# Reading a Helical Minibinder Against a TusA-Related Sulfurtransferase

The target is a TusA-related sulfurtransferase from Gammaproteobacteria, a family of proteins that carry sulfur on a conserved cysteine. The binder is a 65-residue helical minibinder. Every structure and every verdict below is computed: the calls on binding reflect how good an interface is predicted to look, and no experiment stands behind them.

Target sequence: MQRVHKLRDIIRASIDQREAFQNNPVSDLNSPTANLEIDARGLACPMPLLKAKQGLSRLDAGQRLRLLATDPGSERDFKTFVKLSEHTLIAFNKQDDVFEYLLEKGEYTSQ

Starting design: DRIYERRKEELEEFADYVDDNLNDRDRDEFEDAYERFLDARGDDDASERAWEEAKRLVRDFLLRN

Modelled complex:
């Protein structure tokens, strides 16, 4: 059974609390899609954030970037970055010491 | 050593960001931190301090810009 990753897929499938957020994403592909993917595994913070900012500069508003990191400090960096910006953290996942961030580029600010 | 060289490569990636994104004052501040890191080669305590300072500085620049 191929799983769903299926279940996990979409981020994990269970019918309970996880399914509540899973109901937001469409589960036919099991994962949100991204317009750009960046592998920042092995890089020390804050370098994954640098890679994400460089990637987002290549995207238009509404497009999405997926980034992989292994430094646990990346979670604080990305959450702070999103809070201070127009971007949105669409999905966050941690498996086997790899952190996955799906960011959606927001509208340009007037600053 | 291998840790020093990896850290040096990471700071050099940020240097590309500096050229395109920071004003002159912030660029000078990064360059000073980078030079302190280079000068600390071979001194483990100095290298660690310079690395931590450079990381803090880079994070602050990325969050501000």
């Amino acid at each position: 059974m191929q799983r769903v990753h299926k279940l996990r897929d979409i981020i994990r499938a269970s019918i309970d609390q996880r399914e509540a957020f899973q109901n937001n994403p469409v589960s036919d592909l099991n994962s949100p899609t991204a317009n750009l993917e960046i592998d920042a595994r092995g890089l020390a913070c804050p370098m994954p954030l640098l890679k994400a900012k460089q990637g987002l500069s290549r995207l238009d508003a509404g497009q999405r970037l997926r980034l992989l990191a292994t430094d646990p400090g990346s979670e604080r960096d990305f959450k702070t970055f999103v809070k201070l910006s127009e971007h949105t953290l669409i999905a966050f996942n941690k498996q086997d010491d790899v952190f996955e961030y799906l960011l959606e580029k927001g509208e340009y600010t007037s600053q | 050593d291998r840790i020093y060289e990896r850290r040096k490569e990471e700071l050099e990636e940020f240097a590309d960001y500096v050229d395109d994104n920071l004003n002159d004052r912030d660029r000078d501040e990064f360059e000073d931190a980078y030079e302190r890191f280079l000068d600390a080669r071979g001194d483990d305590d100095a290298s660690e301090r310079a690395w931590e300072e450079a990381k803090r500085l880079v994070r602050d620049f990325l969050l501000r810009n």

In the starting model, the binder lays its first and third helices against a target loop, Gly42 to Pro46, and the helix that follows it. On the binder's first helix, Arg6 hydrogen-bonds to the backbone of target Gly42, Glu10 rests against Leu43 and Met47, and Glu13 forms a salt bridge with Lys51. Phe14 and Tyr17 both lie against Leu50.

On the third helix, Lys55, Val58 and Arg59 all touch target Pro46. Arg59 also forms a salt bridge with Asp77, although target Arg76, another positive charge, is close by. Leu62 sits among Pro46, Leu49, Leu50 and Lys53, and Leu63 reaches Leu49, Thr80 and Phe81. The backbones of Leu62 and Asn65 each hydrogen-bond to Lys53.

Each candidate below changes one or two residues of the running best, which at first is this starting design.

## Glu13 to Lys with Asn65 to Ala

Problem: Does the Glu13 to Lys, Asn65 to Ala variant enhance binding of the binder to the target?

Solution: No, binding is predicted to be about the same, so the starting design remains the running best. Glu13 loses its salt bridge with target Lys51, as expected when a negative side chain becomes positive, and Lys13 only grazes Leu50. At the end of the chain, Ala65 no longer makes the backbone hydrogen bond to Lys53. Two contacts go with little predicted cost, and the contacts don't explain why.

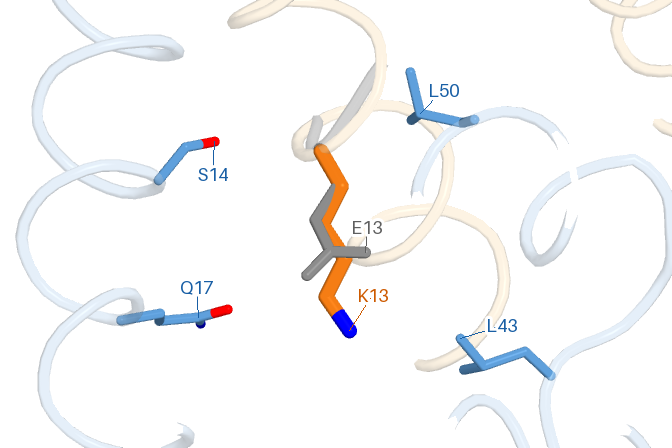
Glu13 to Lys, with the old side chain in gray, the new one in orange and target residues Ser14, Gln17, Leu43 and Leu50 in blue. Throughout, dashed lines are the polar contacts of just the one model drawn; a bond that most other predictions lack is treated as absent in the text.

## Tyr17 to Trp

Problem: Relative to the running best, would Tyr17 to Trp be expected to raise or lower binding to the target?

Solution: Neither; it would likely leave binding about where it was, and the running best keeps Tyr17. On the first helix, Tyr17 lies against target Leu50. Trp17 keeps that contact and adds one with Lys53, while the modelled pose shifts. Both side chains are aromatic, which may be why the exchange is tolerated.

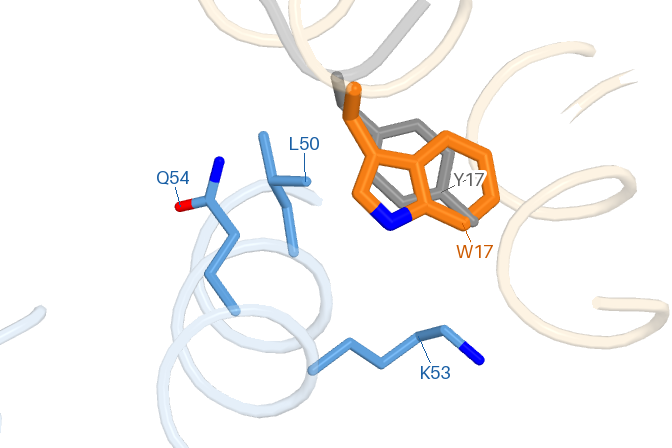
Tyr17 to Trp, drawn with target residues Leu50, Lys53 and Gln54.

## Leu62 to Gln

Problem: Rate Leu62 to Gln as a modification to the binder's binding.

Solution: Harmful, most likely, and by a large margin; the running best is unchanged. Leu62, near the end of the third helix, touches target Pro46, Leu49, Leu50 and Lys53, and its backbone hydrogen-bonds to Lys53. With Gln62, the model no longer places the binder reliably, so there are no new contacts to compare. A polar side chain is probably a poor substitute for leucine in such largely nonpolar company.

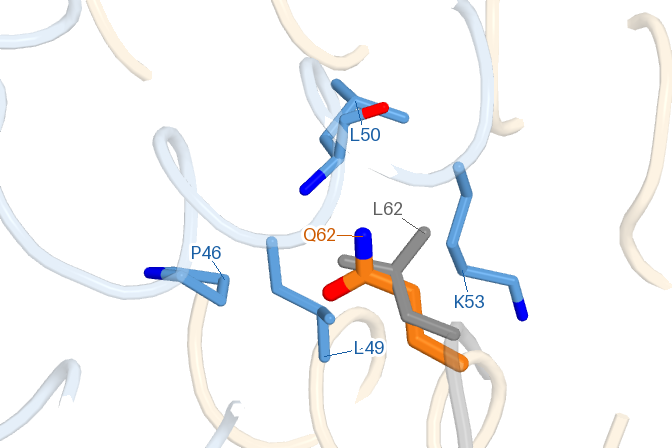
Leu62 to Gln, drawn with target residues Pro46, Leu49, Leu50 and Lys53.

## Phe14 to Met

Problem: True or false: Phe14 to Met makes the binder a weaker binder of the target.

Solution: False; its predicted binding barely shifts, and Phe14 stays in the running best. Phe14 rests on target Leu50 from the first helix. Met14 holds that contact and also reaches Met47, which neighbouring Glu13 now touches too. One nonpolar side chain has replaced another, which may be why so little changes.

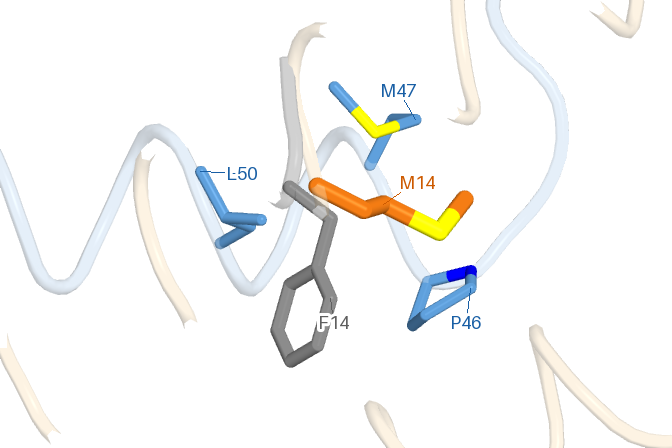
Phe14 to Met, drawn with target residues Pro46, Met47 and Leu50.

## Glu10 to Ile with Arg59 to Leu

Problem: Should I expect Glu10 to Ile together with Arg59 to Leu to boost binding?

Solution: No, expect a large decline; neither substitution is kept. Glu10 touches target Leu43 and Met47, while Arg59 touches Pro46 and forms the salt bridge with Asp77. The variant's pose is too uncertain to show what replaces these contacts. Leu59 carries no charge to pair with Asp77, which may contribute, but the two substitutions arrive together and the loss can't be divided between them.

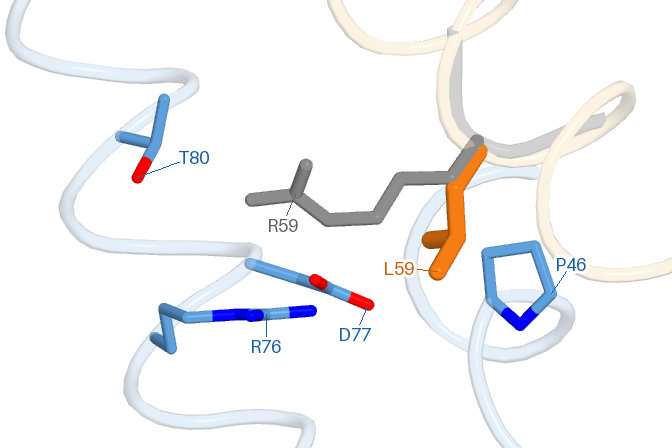
Arg59 to Leu, laid onto the earlier design's pose, with target residues Pro46, Arg76, Asp77 and Thr80.

## Leu62 to Phe

Problem: Does the Leu62 to Phe variant enhance binding of the binder to the target?

Solution: No, it is predicted to reduce binding severely, and Leu62 stays. The position is the one between target Pro46, Leu49, Leu50 and Lys53, and once more the model finds no dependable placement for the binder. Phenylalanine is as nonpolar as leucine, so polarity can't be the whole story here. Its larger, aromatic side chain may simply not suit the space that leucine fills.

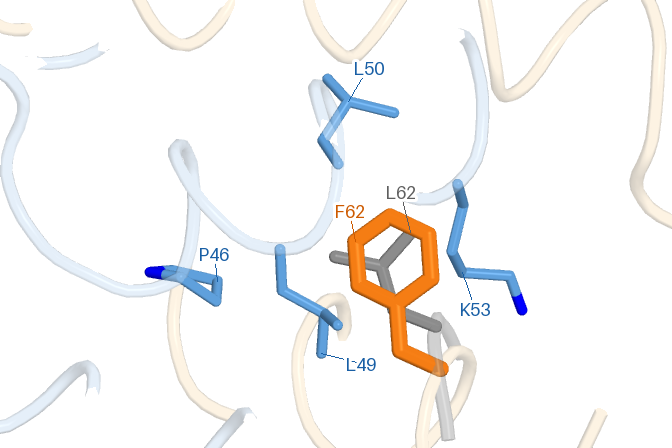
Leu62 to Phe, laid onto the earlier design's pose, with target residues Pro46, Leu49, Leu50 and Lys53.

## Leu62 to Arg

Problem: Relative to the running best, would Leu62 to Arg be expected to raise or lower binding to the target?

Solution: Lower it, most likely, and by a lot; the running best still has Leu62. The leucine's contacts with Pro46, Leu49, Leu50 and Lys53 again have no trustworthy counterpart in the variant's model. Arginine is both longer than leucine and positively charged, and target Lys53 is positive as well, so size and charge may both count against it.

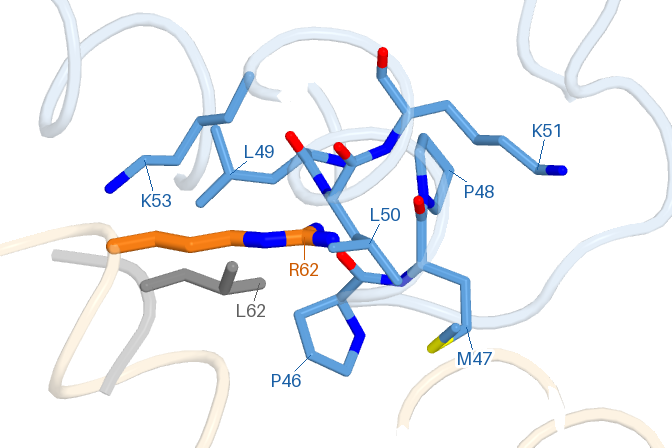
Leu62 to Arg, laid onto the earlier design's pose, with target residues Pro46, Met47, Pro48, Leu49, Leu50, Lys51 and Lys53.

## Tyr17 to Trp with Lys55 to Arg

Problem: Rate Tyr17 to Trp plus Lys55 to Arg as a modification to the binder's binding.

Solution: Beneficial, most likely, and plainly so. Both substitutions are carried forward, and the running best now has Trp17 and Arg55. Trp17 touches target Leu50, just as Tyr17 did. On the third helix, Lys55 lay against Pro46, whereas the side chain of Arg55 hydrogen-bonds to the backbone of Cys45. Trp17 alone made little difference earlier, which points towards Arg55, though Arg55 hasn't been tested by itself.

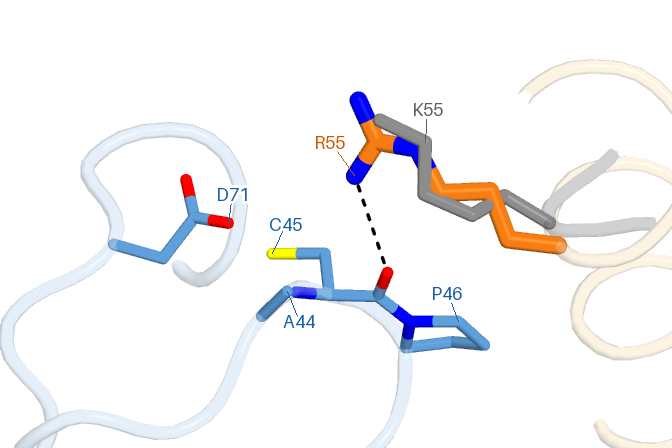
Lys55 to Arg, drawn with target residues Ala44, Cys45, Pro46 and Asp71.

## Phe14 to Met with Leu57 to Phe

Problem: True or false: Phe14 to Met combined with Leu57 to Phe makes the binder a weaker binder of the target.

Solution: True, it is predicted to become plainly weaker, and neither substitution is kept. Phe14 touches target Leu50; Met14 touches Pro46 and Met47 instead. Residue 57, on the third helix, has no steady target contact before or after. The pose shifts, Arg55 gains a contact with Pro46, and the backbone of Asn65 hydrogen-bonds to Lys53. Those contacts don't explain a loss, and the pair leaves open which substitution is responsible.

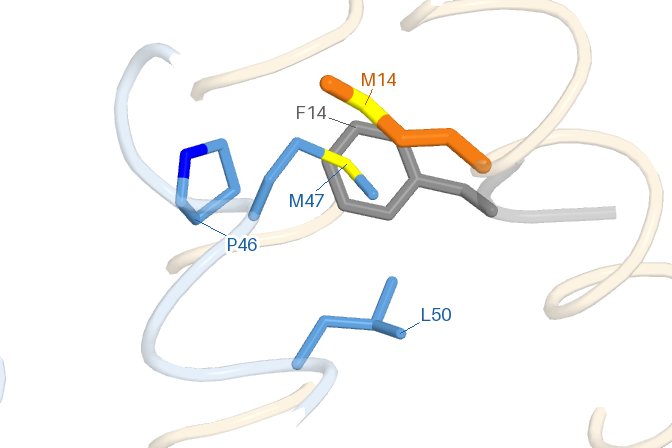
Phe14 to Met in the paired candidate, drawn with target residues Pro46, Met47 and Leu50.

## Ser47 to Ala

Problem: Should I expect Ser47 to Ala to boost binding?

Solution: No, expect no real change; the running best keeps Ser47. This third-helix residue has no steady contact with the target as serine or as alanine. A small substitution away from the interface would be expected to matter little.

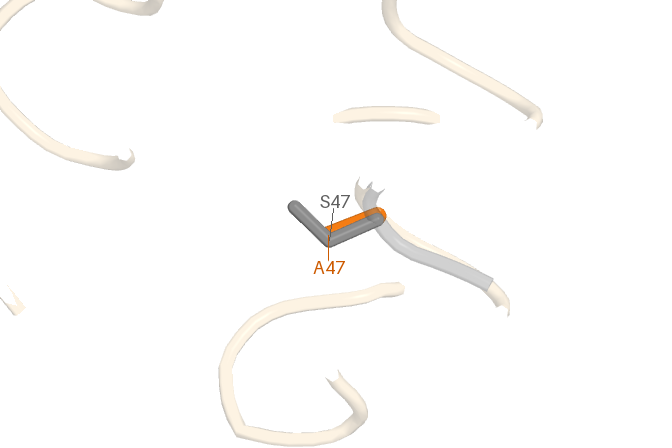
Ser47 to Ala, with no target residue close enough to be drawn.

## Glu13 to His with Phe14 to Leu

Problem: Does the Glu13 to His, Phe14 to Leu variant enhance binding of the binder to the target?

Solution: No, it is predicted to reduce binding plainly, so both original residues stay. Glu13 gives up its salt bridge with target Lys51, and His13 touches Met47 instead. Leu14 moves from Leu50 to Pro46, which Arg55 also touches. Losing the negative charge opposite Lys51 may hurt, but the two substitutions can't be separated here.

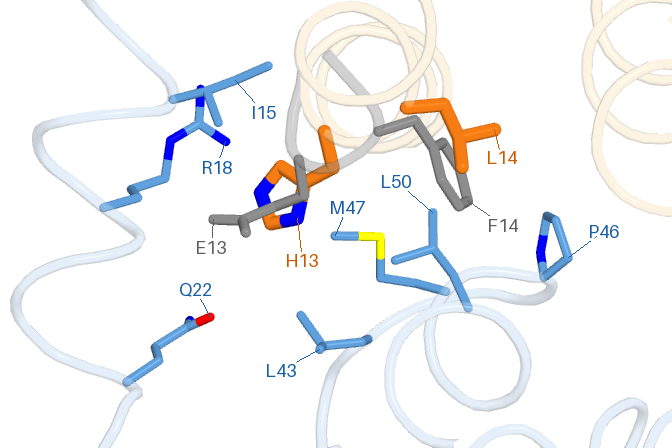
Glu13 to His and Phe14 to Leu, drawn with target residues Ile15, Arg18, Gln22, Leu43, Pro46, Met47 and Leu50.

## Phe14 to Met, with Trp17 and Arg55 in place

Problem: Relative to the running best, would Phe14 to Met be expected to raise or lower binding to the target?

Solution: Raise it, most likely, and by a large margin. Met14 is carried forward, joining Trp17 and Arg55 in the running best. Phe14 touched target Leu50; Met14 touches Pro46 and Met47. The pose shifts, the side chain of Glu10 gains a hydrogen bond to the backbone of Ala44, and Arg55 now also touches Pro46. The same substitution did little in the starting design, so its benefit seems to depend on the surrounding residues. It also casts suspicion on Phe57, or on its pairing with Met14, for the earlier loss.

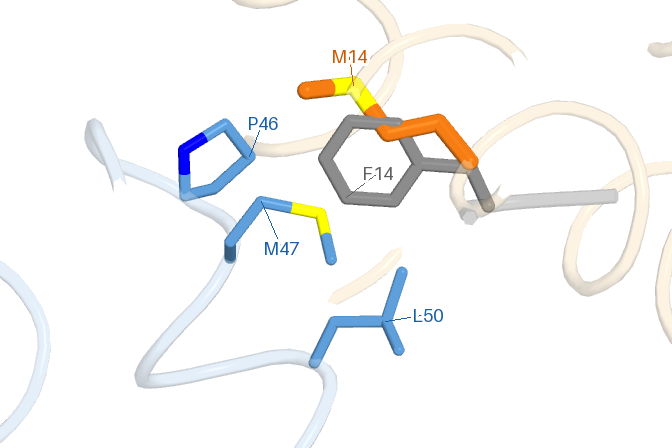
Phe14 to Met in the Trp17 and Arg55 design, drawn with target residues Pro46, Met47 and Leu50.

## Arg59 to Ser

Problem: Rate Arg59 to Ser as a modification to the binder's binding.

Solution: Harmful, most likely, with a large predicted loss; Arg59 stays. Arg59 touches target Pro46 and Asp77 and forms a salt bridge with Asp77. Ser59 keeps only the Pro46 contact. Serine is short and uncharged, so losing the pairing with Asp77 is the likely reason, even though the change also relieves the crowding of like charges near Arg76.

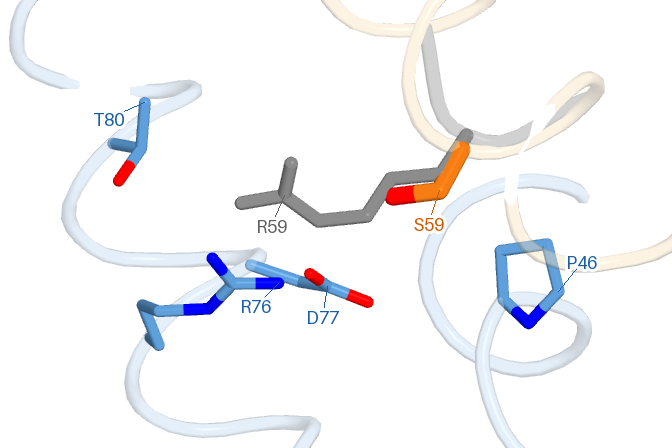
Arg59 to Ser, drawn with target residues Pro46, Arg76, Asp77 and Thr80.

## Glu13 to Pro with Leu63 to Met

Problem: True or false: Glu13 to Pro plus Leu63 to Met makes the binder a weaker binder of the target.

Solution: True, it is predicted to become far weaker, and neither substitution is kept. Pro13 still touches target Met47 but, being uncharged, has no salt bridge with Lys51. Met63 keeps leucine's contacts with Leu49, Thr80 and Phe81 and adds Asp77. The pose shifts, and Glu10 loses its contacts with Leu43 and Met47 and its hydrogen bond to Ala44. The visible losses are on the first helix, but the pair doesn't prove that Pro13 alone is to blame.

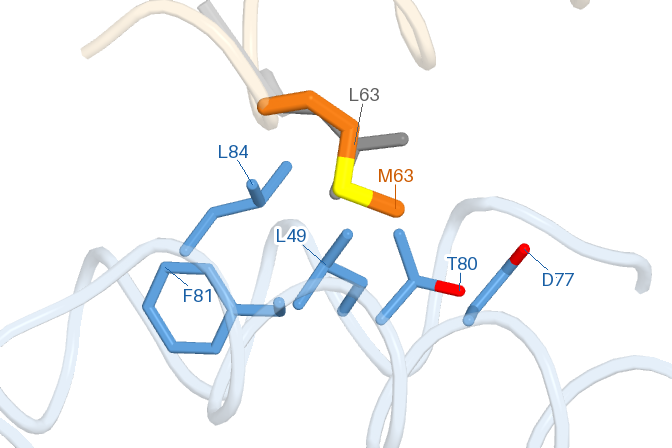
Leu63 to Met, drawn with target residues Leu49, Asp77, Thr80, Phe81 and Leu84.

## Glu12 to Asp

Problem: Should I expect Glu12 to Asp to boost binding?

Solution: No, expect no real change; the running best keeps Glu12. This first-helix residue makes no steady contact with the target in either form. The negative charge is also preserved, so a flat result is unsurprising.

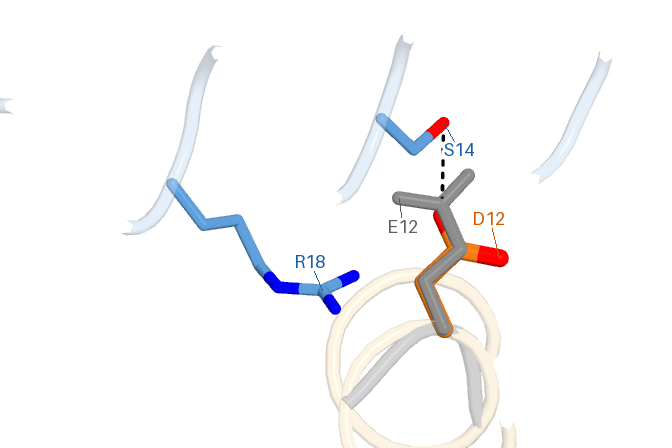
Glu12 to Asp, drawn with target residues Ser14 and Arg18.

## Glu13 to Asp

Problem: Does the Glu13 to Asp variant enhance binding of the binder to the target?

Solution: No, it is predicted to reduce binding plainly, and Glu13 stays. Asp13 still touches target Met47 and still forms the salt bridge with Lys51, so the contacts themselves don't explain the drop. Aspartate is shorter than glutamate, and it may hold the same partners less well.

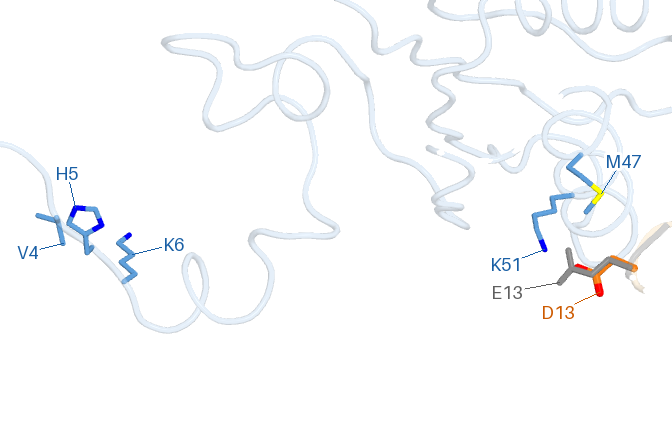
Glu13 to Asp, drawn with target residues Val4, His5, Lys6, Met47 and Lys51.

## The final design

The overall best is the design with Met14, Trp17 and Arg55. It is predicted to bind far better than the starting design, and its interface is modelled with confidence.

Final design: DRIYERRKEELEEMADWVDDNLNDRDRDEFEDAYERFLDARGDDDASERAWEEARRLVRDFLLRN

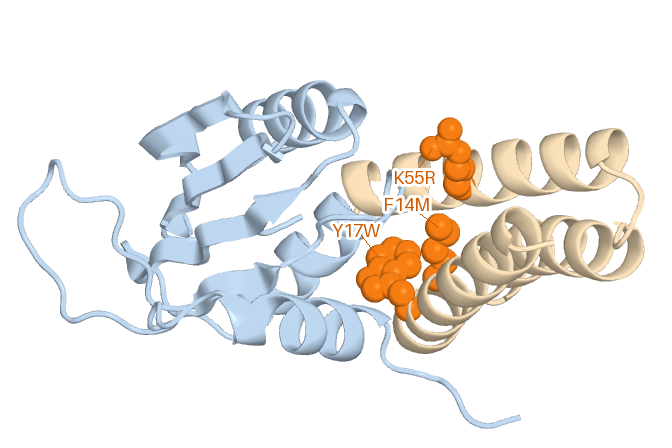
The whole final complex, with the target in pale blue, the binder in pale orange and the side chains that differ from the start as orange spheres.

## What this target wants from a binder

The predictions favor a nonpolar third-helix anchor with well-placed charges around it. Leu62 is the clearest case: it sits among target Pro46, Leu49, Leu50 and Lys53, and glutamine, phenylalanine and arginine all fare far worse there. Keep leucine, and avoid polar, bulky aromatic or charged replacements.

Position 59 wants a positive side chain that can pair with target Asp77. Serine alone is very costly, and the candidate with leucine there also fails badly, though Glu10 changed with it. At position 55, arginine looks preferable to lysine because it can reach the backbone of Cys45, with the caution that it was introduced alongside Trp17.

On the first helix, position 14 favors a flexible nonpolar methionine against Pro46 and Met47, but the gain appears only with Trp17 and Arg55 present. Position 17 accepts either aromatic residue against Leu50. Glutamate is the safest choice at position 13, near Met47 and Lys51: aspartate alone is worse, and histidine and proline appear only in losing pairs. The evidence is mixed, though, since lysine cost little in the starting design when paired with Ala65.

Glu10 and Leu63 make useful-looking contacts and are worth keeping, but neither was tested alone. Positions 12 and 47 don't touch the target steadily and tolerated their small changes. Lack of contact isn't a guarantee of freedom, however, as the doubt over Phe57 suggests.